The target is a putative phosphopantetheine binding protein from Actinomycetes: MGNITTQEAQDWLIDKIAHRLGVEPSAVPPEQYFDELDLDSTEALILAGEMENWLGFELQTTALWYHPTIKDLAAHLAEEVAQRASA

The starting design is a 77-residue minibinder: SLEELRKLREKIIKQIADLSVMAENLIIEIENSGGEEAEEYAKLLKLALRAIREDKEFLEEVMEEEERERRSGGENQ

Backbone model:
């Protein structure tokens, strides 16, 4: 896939999370930790699968331990896409 | 800190347990479905199993760091 910006990745994550929570995107703060969101483990796994389908590659699942907020993960995703595009 | 590492260890262990239950349930869903539906469940199962393996590797790293901090604290007395 082509490069994505941090903002594009953040918007994607917020939209998917808001959809699963049944709230408006504006109610999903990007600085909040994933473990403070009201997502159960099954929903989180489905979201992870949707993310890998969107990216077109597997992401180390430990990324969430190192990048535990939407904003941090979005920046990491943008970096991962850029690294793969330049390789 | 040691307390932060302990909390992280406990969270990883819980996630591994949750993923293991999900994997068992996904196997049951695959057995009770067919075609495209079973393929979707199989994709989720593969992801859950990969996540378990990667969480186990991270758990080992966290436990090693926890041990190092405990020994450093004991050495300082």
């Amino acid at each position: 896939m082509g490069n994505i910006t941090t903002q594009e990745a953040q918007d994607w994550l917020i939209d998917k999370i808001a959809h699963r929570l049944g709230v408006e995107p504006s109610a999903v703060p990007p600085e909040q930790y994933f473990d403070e969101l009201d997502l159960d483990s099954t929903e989180a796994l489905i979201l992870a699968g949707e993310m890998e389908n969107w990216l077109g590659f597997e992401l180390q699942t430990t990324a969430l331990w190192y990048h535990p907020t939407i904003k941090d993960l979005a920046a990491h995703l943008a970096e991962e896409v850029a690294q793969r595009a330049s390789a | 800190s040691l307390e932060e590492l302990r909390k992280l260890r406990e969270k990883i262990i819980k996630q591994i347990a949750d993923l293991s239950v999900m994997a068992e349930n996904l196997i049951i869903e695959i057995e009770n479905s067919g075609g495209e539906e079973a393929e979707e469940y199989a994709k989720l199962l593969k992801l859950a199993l990969r996540a378990i393996r990667e969480d186990k590797e991270f758990l080992e790293e966290v436990m090693e760091e926890e041990e190092r901090e405990r020994r450093s604290g004991g050495e300082n007395q």

The site on the target includes a helical stretch from Ser41 to Glu52, a loop from Glu58 to Thr62, and Asp35, Trp65 and Tyr66. Two binder helices lie against it. Below, residues belong to the binder unless marked as the target's. All structures and effects come from computation, not from experiment.

## Variant 1

What is the net effect on binding of changing aspartate 55 to asparagine in the starting design?

A net gain is predicted, and this variant becomes the current lead. Both side chains hydrogen-bond to target Trp65, while Phe58 gains a contact with target Thr62. A neutral amide probably costs less to bury beside the tryptophan ring than a charged carboxylate.

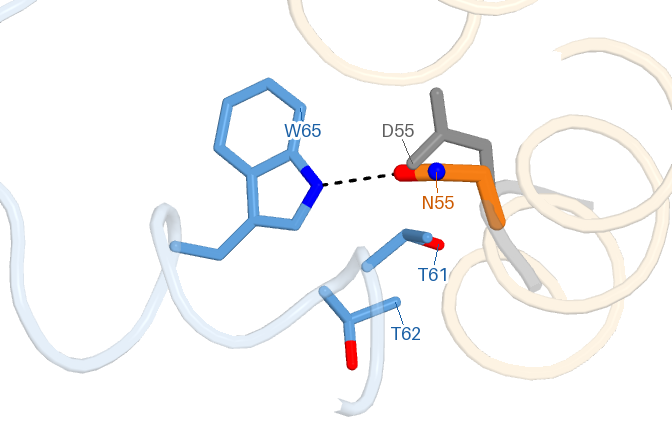
Aspartate 55 to asparagine, with the old side chain in gray, the new one in orange, and target Thr61, Thr62 and Trp65 in blue. In every panel, a dashed line is a polar contact in that particular model; the description keeps to bonds found in a majority of the models.

## Variant 2

Are aspartate 18 to glutamate and alanine 51 to leucine likely to make the binder stickier?

No, it is predicted to be less sticky than the current lead. Glu18 hydrogen-bonds to target Ser41, which Asp18 only grazes in the lead. Ala51 sits against target Thr61, whereas Leu51 merely brushes target Leu45 and Thr61. Leucine may be too large to settle here, though either swap could be responsible.

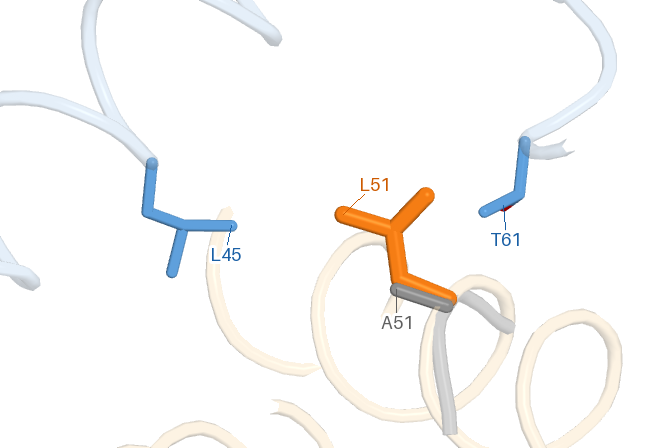
Alanine 51 to leucine, with target Leu45 and Thr61.

## Variant 3

How does a variant with lysine 11 to arginine and isoleucine 12 to valine compare with the current lead in affinity?

Its predicted affinity matches closely, and neither swap is kept. Both positions still rest on target Trp65, and Arg11 adds a salt bridge to target Asp35. Such bridges often contribute little when water competes for the charges.

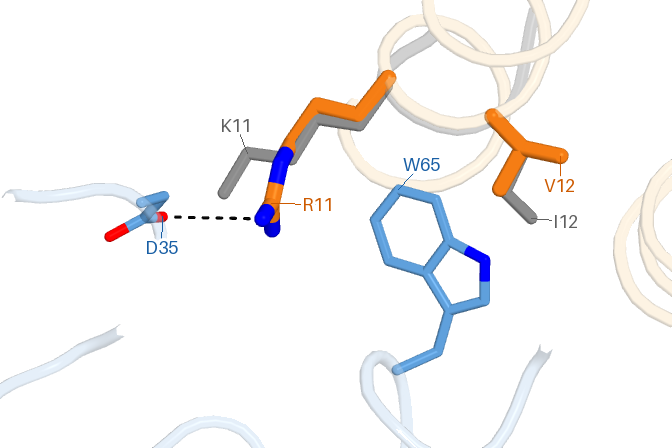
Lysine 11 to arginine and isoleucine 12 to valine, with target Asp35 and Trp65.

## Variant 4

Glutamate 54 to serine with asparagine 55 to phenylalanine: gain, loss, or wash?

A large predicted loss. In the current lead, Glu54 lies against target Gln60 and hydrogen-bonds to the backbone and side chain of target Thr61, while Asn55 bonds to target Trp65. The variant cannot be placed reliably on the target, so its contacts are unknown. Serine is plausibly too short for those bonds, and phenylalanine has no polar group to offer.

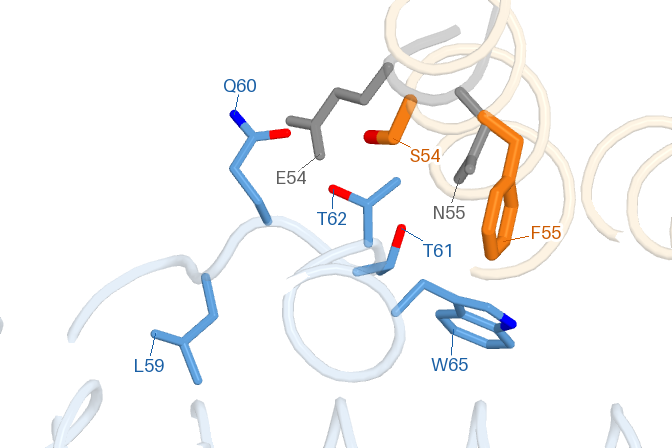
Glutamate 54 to serine and asparagine 55 to phenylalanine, with target Gln60, Thr61 and Trp65.

## Variant 5

What happens to binding when the current lead takes aspartate 18 to glutamate and leucine 47 to tyrosine?

The computed result is a net loss. Glu18 again bonds to target Ser41. Tyr47 keeps leucine's contacts with target Leu45 and Ala48 and extends to target Glu52 and Thr61. The added contacts do not explain the loss; the ring may crowd the site, or Glu18 may carry a cost.

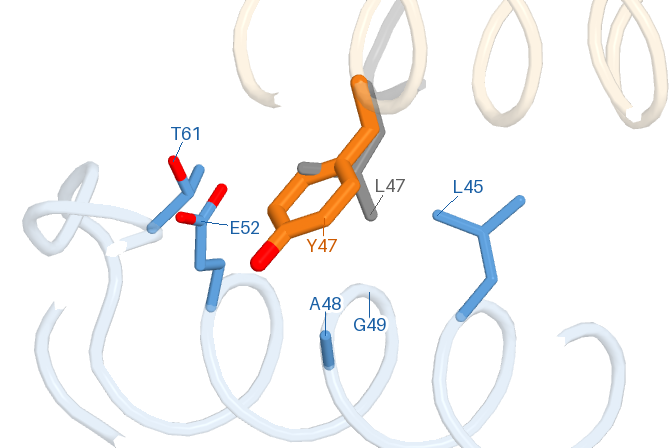
Leucine 47 to tyrosine, with target Leu45, Ala48, Glu52 and Thr61.

## Variant 6

Should isoleucine 12 to proline and leucine 44 to proline make the binder stickier?

No, it is expected to be far less sticky. In the current lead, Ile12 meets target Trp65 and Leu44 covers target Leu45 and Ile46; the variant yields no trustworthy bound structure. Proline lacks the backbone hydrogen that helices rely on, so one in each helix probably disrupts the fold.

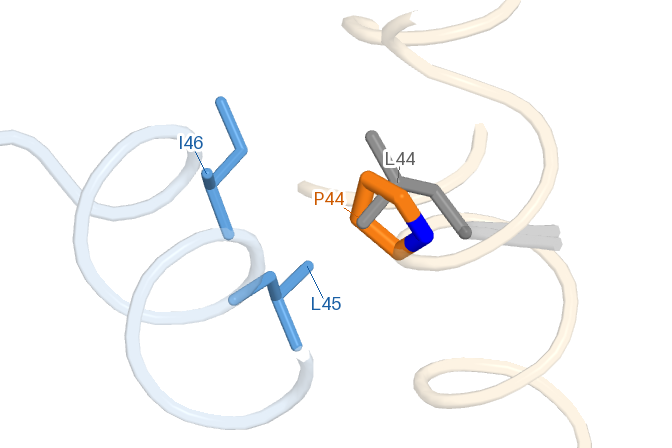
Leucine 44 to proline, with target Leu45 and Ile46.

## Variant 7

With leucine 26 to isoleucine and glutamate 54 to asparagine, how does affinity compare with the current lead's?

It is predicted to fall far short. Leu26 only skims target Leu45, whereas Glu54 holds target Thr61 by backbone and side chain. The variant's placement is too uncertain to give contacts. Shortening residue 54 is the likelier cause, echoing variant 4, although isoleucine could also strain the first helix.

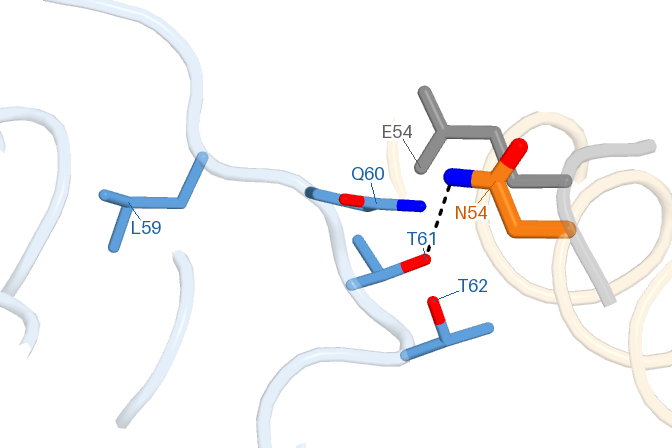
Glutamate 54 to asparagine, with the target loop from Leu59 to Thr62.

## Variant 8

Is isoleucine 12 to valine plus glutamine 15 to tyrosine a gain, a loss, or a wash?

A predicted gain, and both swaps enter the current lead. Both positions stay against target Trp65, and Tyr15 also reaches target Ser41. Nearby, Asp18 now presses on and hydrogen-bonds to that serine, and Leu19 meets target Leu45. Val12 was part of a tie in variant 3, which suggests, without proving, that the broad tyrosine ring helps seat this helix.

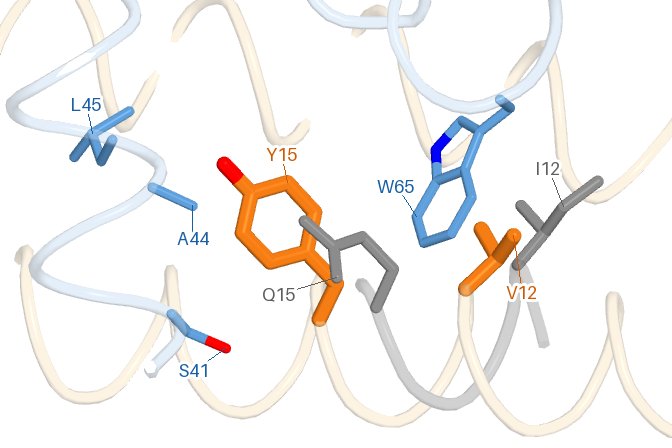
Glutamine 15 to tyrosine and isoleucine 12 to valine, with target Ser41, Leu45 and Trp65.

## Variant 9

What is the net effect of methionine 22 to isoleucine and glutamate 40 to tyrosine?

A net gain in modelled binding, so both are carried forward. Ile22 keeps methionine's contacts with target Ser41 and Thr42 but gives up target Leu45. Tyr40 lightly touches target Ile46, where Glu40 had no lasting partner. These contacts hardly explain the gain, though isoleucine may help by having less flexibility to lose on binding.

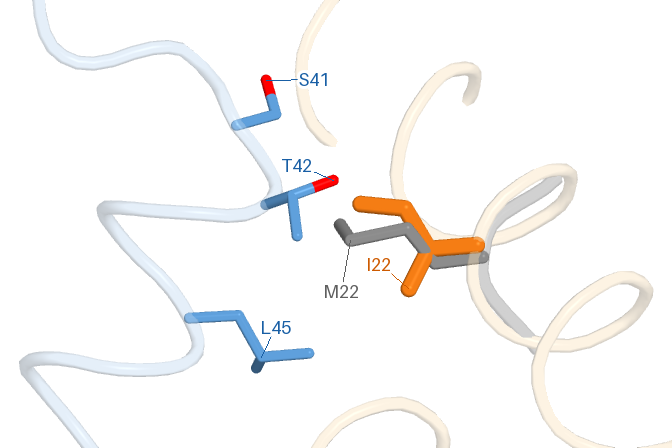
Methionine 22 to isoleucine, with target Ser41, Thr42 and Leu45.

## Variant 10

Are tyrosine 40 to alanine and phenylalanine 58 to methionine likely to tighten the binder's hold?

No, binding is predicted to be about unchanged, and the current lead stays. Ala40 drops the faint contact with target Ile46, while Met58 covers target Thr62, Trp65 and Tyr66 as phenylalanine does. Unless the effects cancel, neither ring is essential.

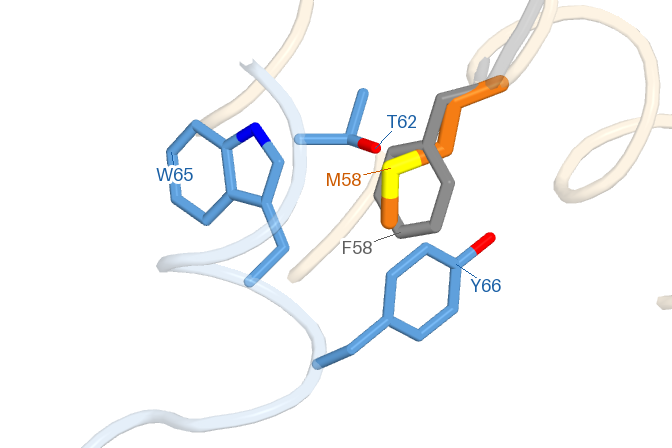
Phenylalanine 58 to methionine, with target Thr62, Trp65 and Tyr66.

## Variant 11

How does a variant with aspartate 18 to asparagine and asparagine 55 to lysine measure up to the current lead?

Its computed affinity falls far short. Asn18 still bonds to target Ser41 but no longer packs against it. Asn55 by now hydrogen-bonds to target Thr61 and Trp65; Lys55 bonds to the threonine's backbone and only leans on the tryptophan. Tyr15 loses target Ser41, and Leu19 and Leu44 lose target Leu45. A long, charged residue at 55 may shift the whole binder.

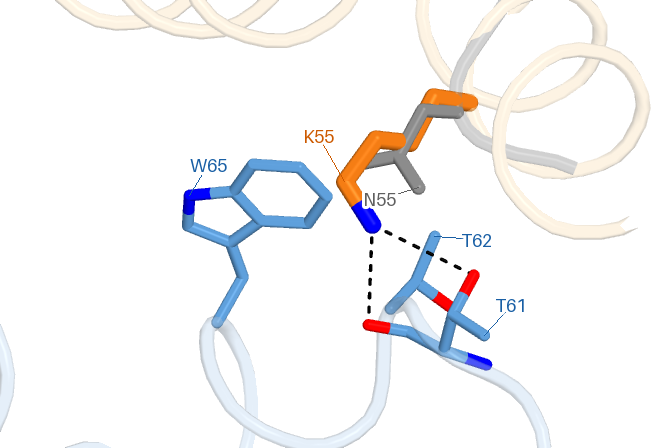
Asparagine 55 to lysine, with target Thr61, Thr62 and Trp65.

## Variant 12

Leucine 8 to serine with aspartate 18 to asparagine: gain, loss, or wash?

A loss in predicted binding. Leu8 rests on target Trp65, but Ser8 finds no stable partner. Asn18 keeps aspartate's contacts with target Ser41. Elsewhere, Tyr15 leaves that serine, Leu19 leaves target Leu45, and Glu61 loses a hydrogen bond to target Tyr66. Uncovering the tryptophan is a plausible cost, though the lost charge at 18 may also matter.

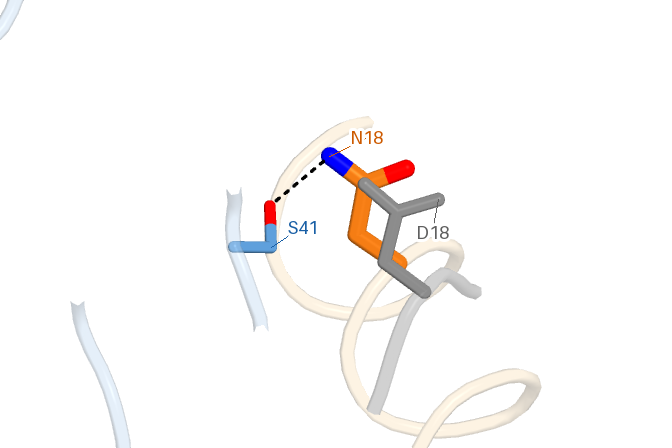
Aspartate 18 to asparagine, with target Ser41.

## Variant 13

What do isoleucine 22 to valine and glutamate 54 to glutamine do to binding overall?

They bring a predicted net loss. Val22 retains target Ser41 and Thr42, and Gln54 preserves glutamate's loop contacts while adding a hydrogen bond to target Gln60. However, Tyr15 and Asp18 stop packing against target Ser41, and Leu19 loses target Leu45. The smaller valine may seat the first helix less well, or the neutral amide may accept weaker hydrogen bonds.

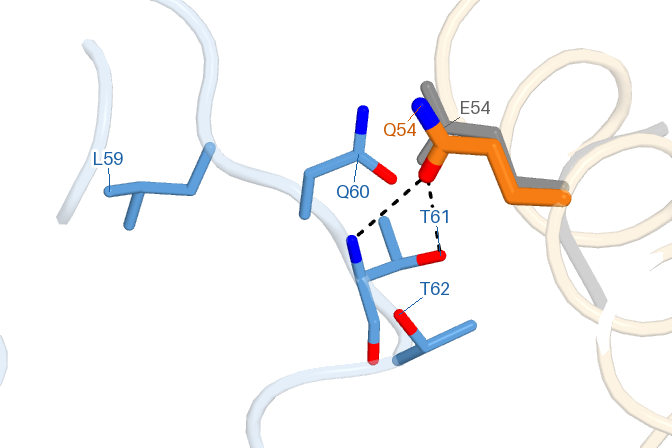
Glutamate 54 to glutamine, with target Gln60 and Thr61.

## Variant 14

Would leucine 8 to arginine and tyrosine 15 to isoleucine make the binder stickier?

No, it is modelled as less sticky than the current lead. Both positions still touch target Trp65, but Ile15 lacks tyrosine's reach to target Ser41. Leu19 also loses target Leu45, and Asn55 its bond to target Thr61. This fits a seating role for Tyr15, although arginine's charge could contribute.

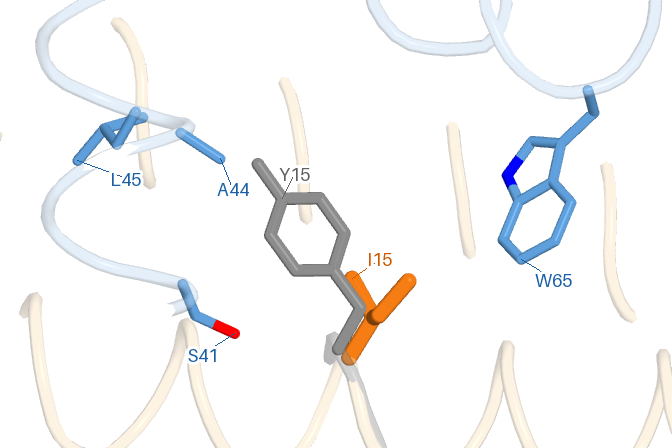
Tyrosine 15 to isoleucine, with target Ser41, Leu45 and Trp65.

## Variant 15

Where do leucine 8 to arginine and leucine 47 to phenylalanine leave affinity relative to the current lead?

Far below it, by prediction. Arg8 trades leucine's packing against target Trp65 for glancing contacts with target Trp65 and Tyr66. Phe47 keeps target Leu45 and Ala48 and adds target Gly49, Glu52 and Thr61, yet Leu19 and Leu44 lose target Leu45, and Tyr15 loses target Ser41. As in variant 5, a ring at 47 may be too bulky, though neither variant tests it alone.

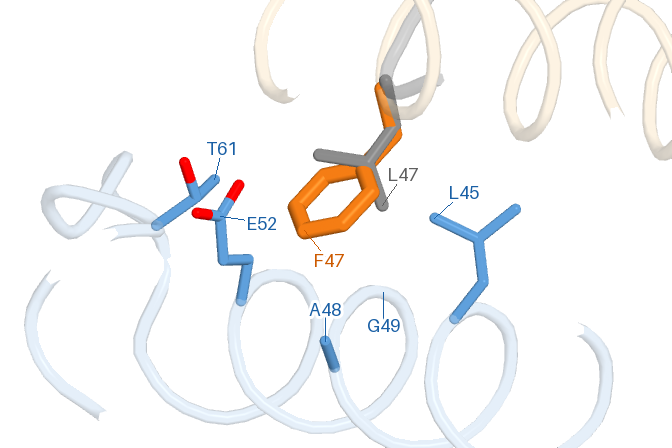
Leucine 47 to phenylalanine, with target Leu45, Ala48, Gly49, Glu52 and Thr61.

## Variant 16

Phenylalanine 58 to methionine by itself: gain, loss, or wash?

A predicted wash, so Phe58 stays. Either side chain lies against target Thr62, Trp65 and Tyr66. Together with variant 10, this suggests that a sizeable nonpolar group serves here, aromatic or not.

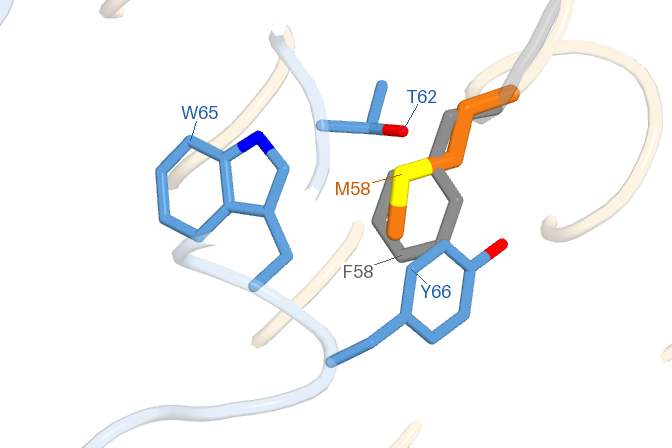
Phenylalanine 58 to methionine, beside target Thr62, Trp65 and Tyr66.

## Variant 17

What is the net effect of altering the current lead by leucine 19 to valine and asparagine 55 to isoleucine?

A large net loss in computed binding. Val19 no longer reaches target Leu45. Ile55 touches target Trp65 but cannot make asparagine's hydrogen bonds to target Thr61 and Trp65. Lys11 gains packing against target Asp35, which apparently cannot offset the lost nonpolar contact and polar bonds.

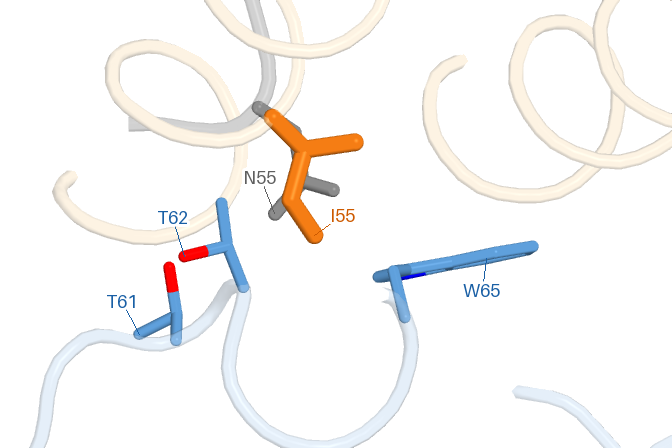
Asparagine 55 to isoleucine, with target Thr61, Thr62 and Trp65.

## Variant 18

Are leucine 47 to valine and alanine 48 to valine likely to make the binder stickier?

No, it is predicted to be far less sticky than the current lead. Leu47 sits firmly on target Leu45 and Ala48, whereas Val47 only grazes that patch. Val48 presses on target Leu45, which alanine just brushed, and Ile22 gains that contact as Leu44 loses it. Tyr15 and Asp18 stop packing against target Ser41. Valine may be too short at 47, and adjacent beta-branched residues may strain the helix.

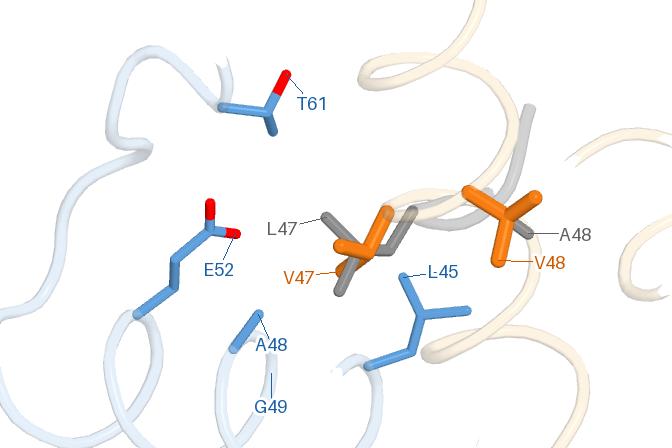
Leucine 47 to valine and alanine 48 to valine, with target Leu45, Ala48, Gly49 and Glu52.

## The design and the site

The best design is variant 9, predicted to bind far better than the start. It carries isoleucine 12 to valine, glutamine 15 to tyrosine, methionine 22 to isoleucine, glutamate 40 to tyrosine and aspartate 55 to asparagine.

Its sequence is: SLEELRKLREKVIKYIADLSVIAENLIIEIENSGGEEAEYYAKLLKLALRAIRENKEFLEEVMEEEERERRSGGENQ

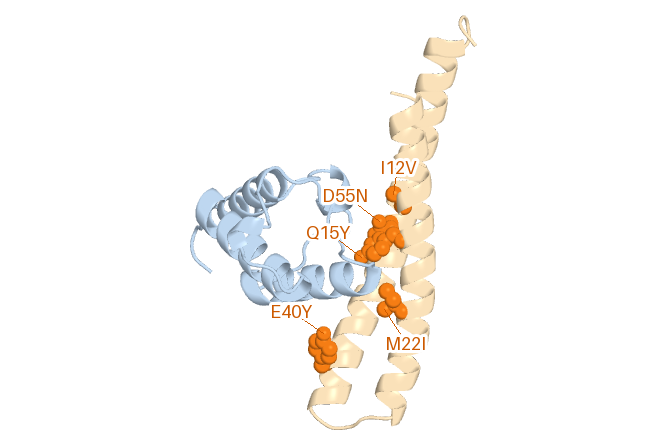
The final complex, with the target in pale blue, the binder in pale orange, and side chains that differ from the start as orange spheres.

The predictions favor surrounding target Trp65 with nonpolar surface: leucine at 8, valine or isoleucine at 12, tyrosine at 15, and phenylalanine or methionine at 58. Around target Leu45 they favor leucines at 19, 44 and 47, with Asp18 and Ile22 meeting target Ser41. The target loop appears to want well-fitted polar partners, namely glutamate at 54 for target Thr61 and a small neutral amide at 55 bridging target Thr61 and Trp65. Salt bridges from Lys11 to target Asp35, and from the untested Arg50 to target Glu52 and Glu58, complete the modelled interface.

Most swaps come in pairs, so individual preferences remain inferences. With that caution, the predictions disfavor proline in the helices, rings or valine at 47, bulk at 51, polar residues at 8, shorter or neutral residues at 54, and charged or purely nonpolar side chains at 55.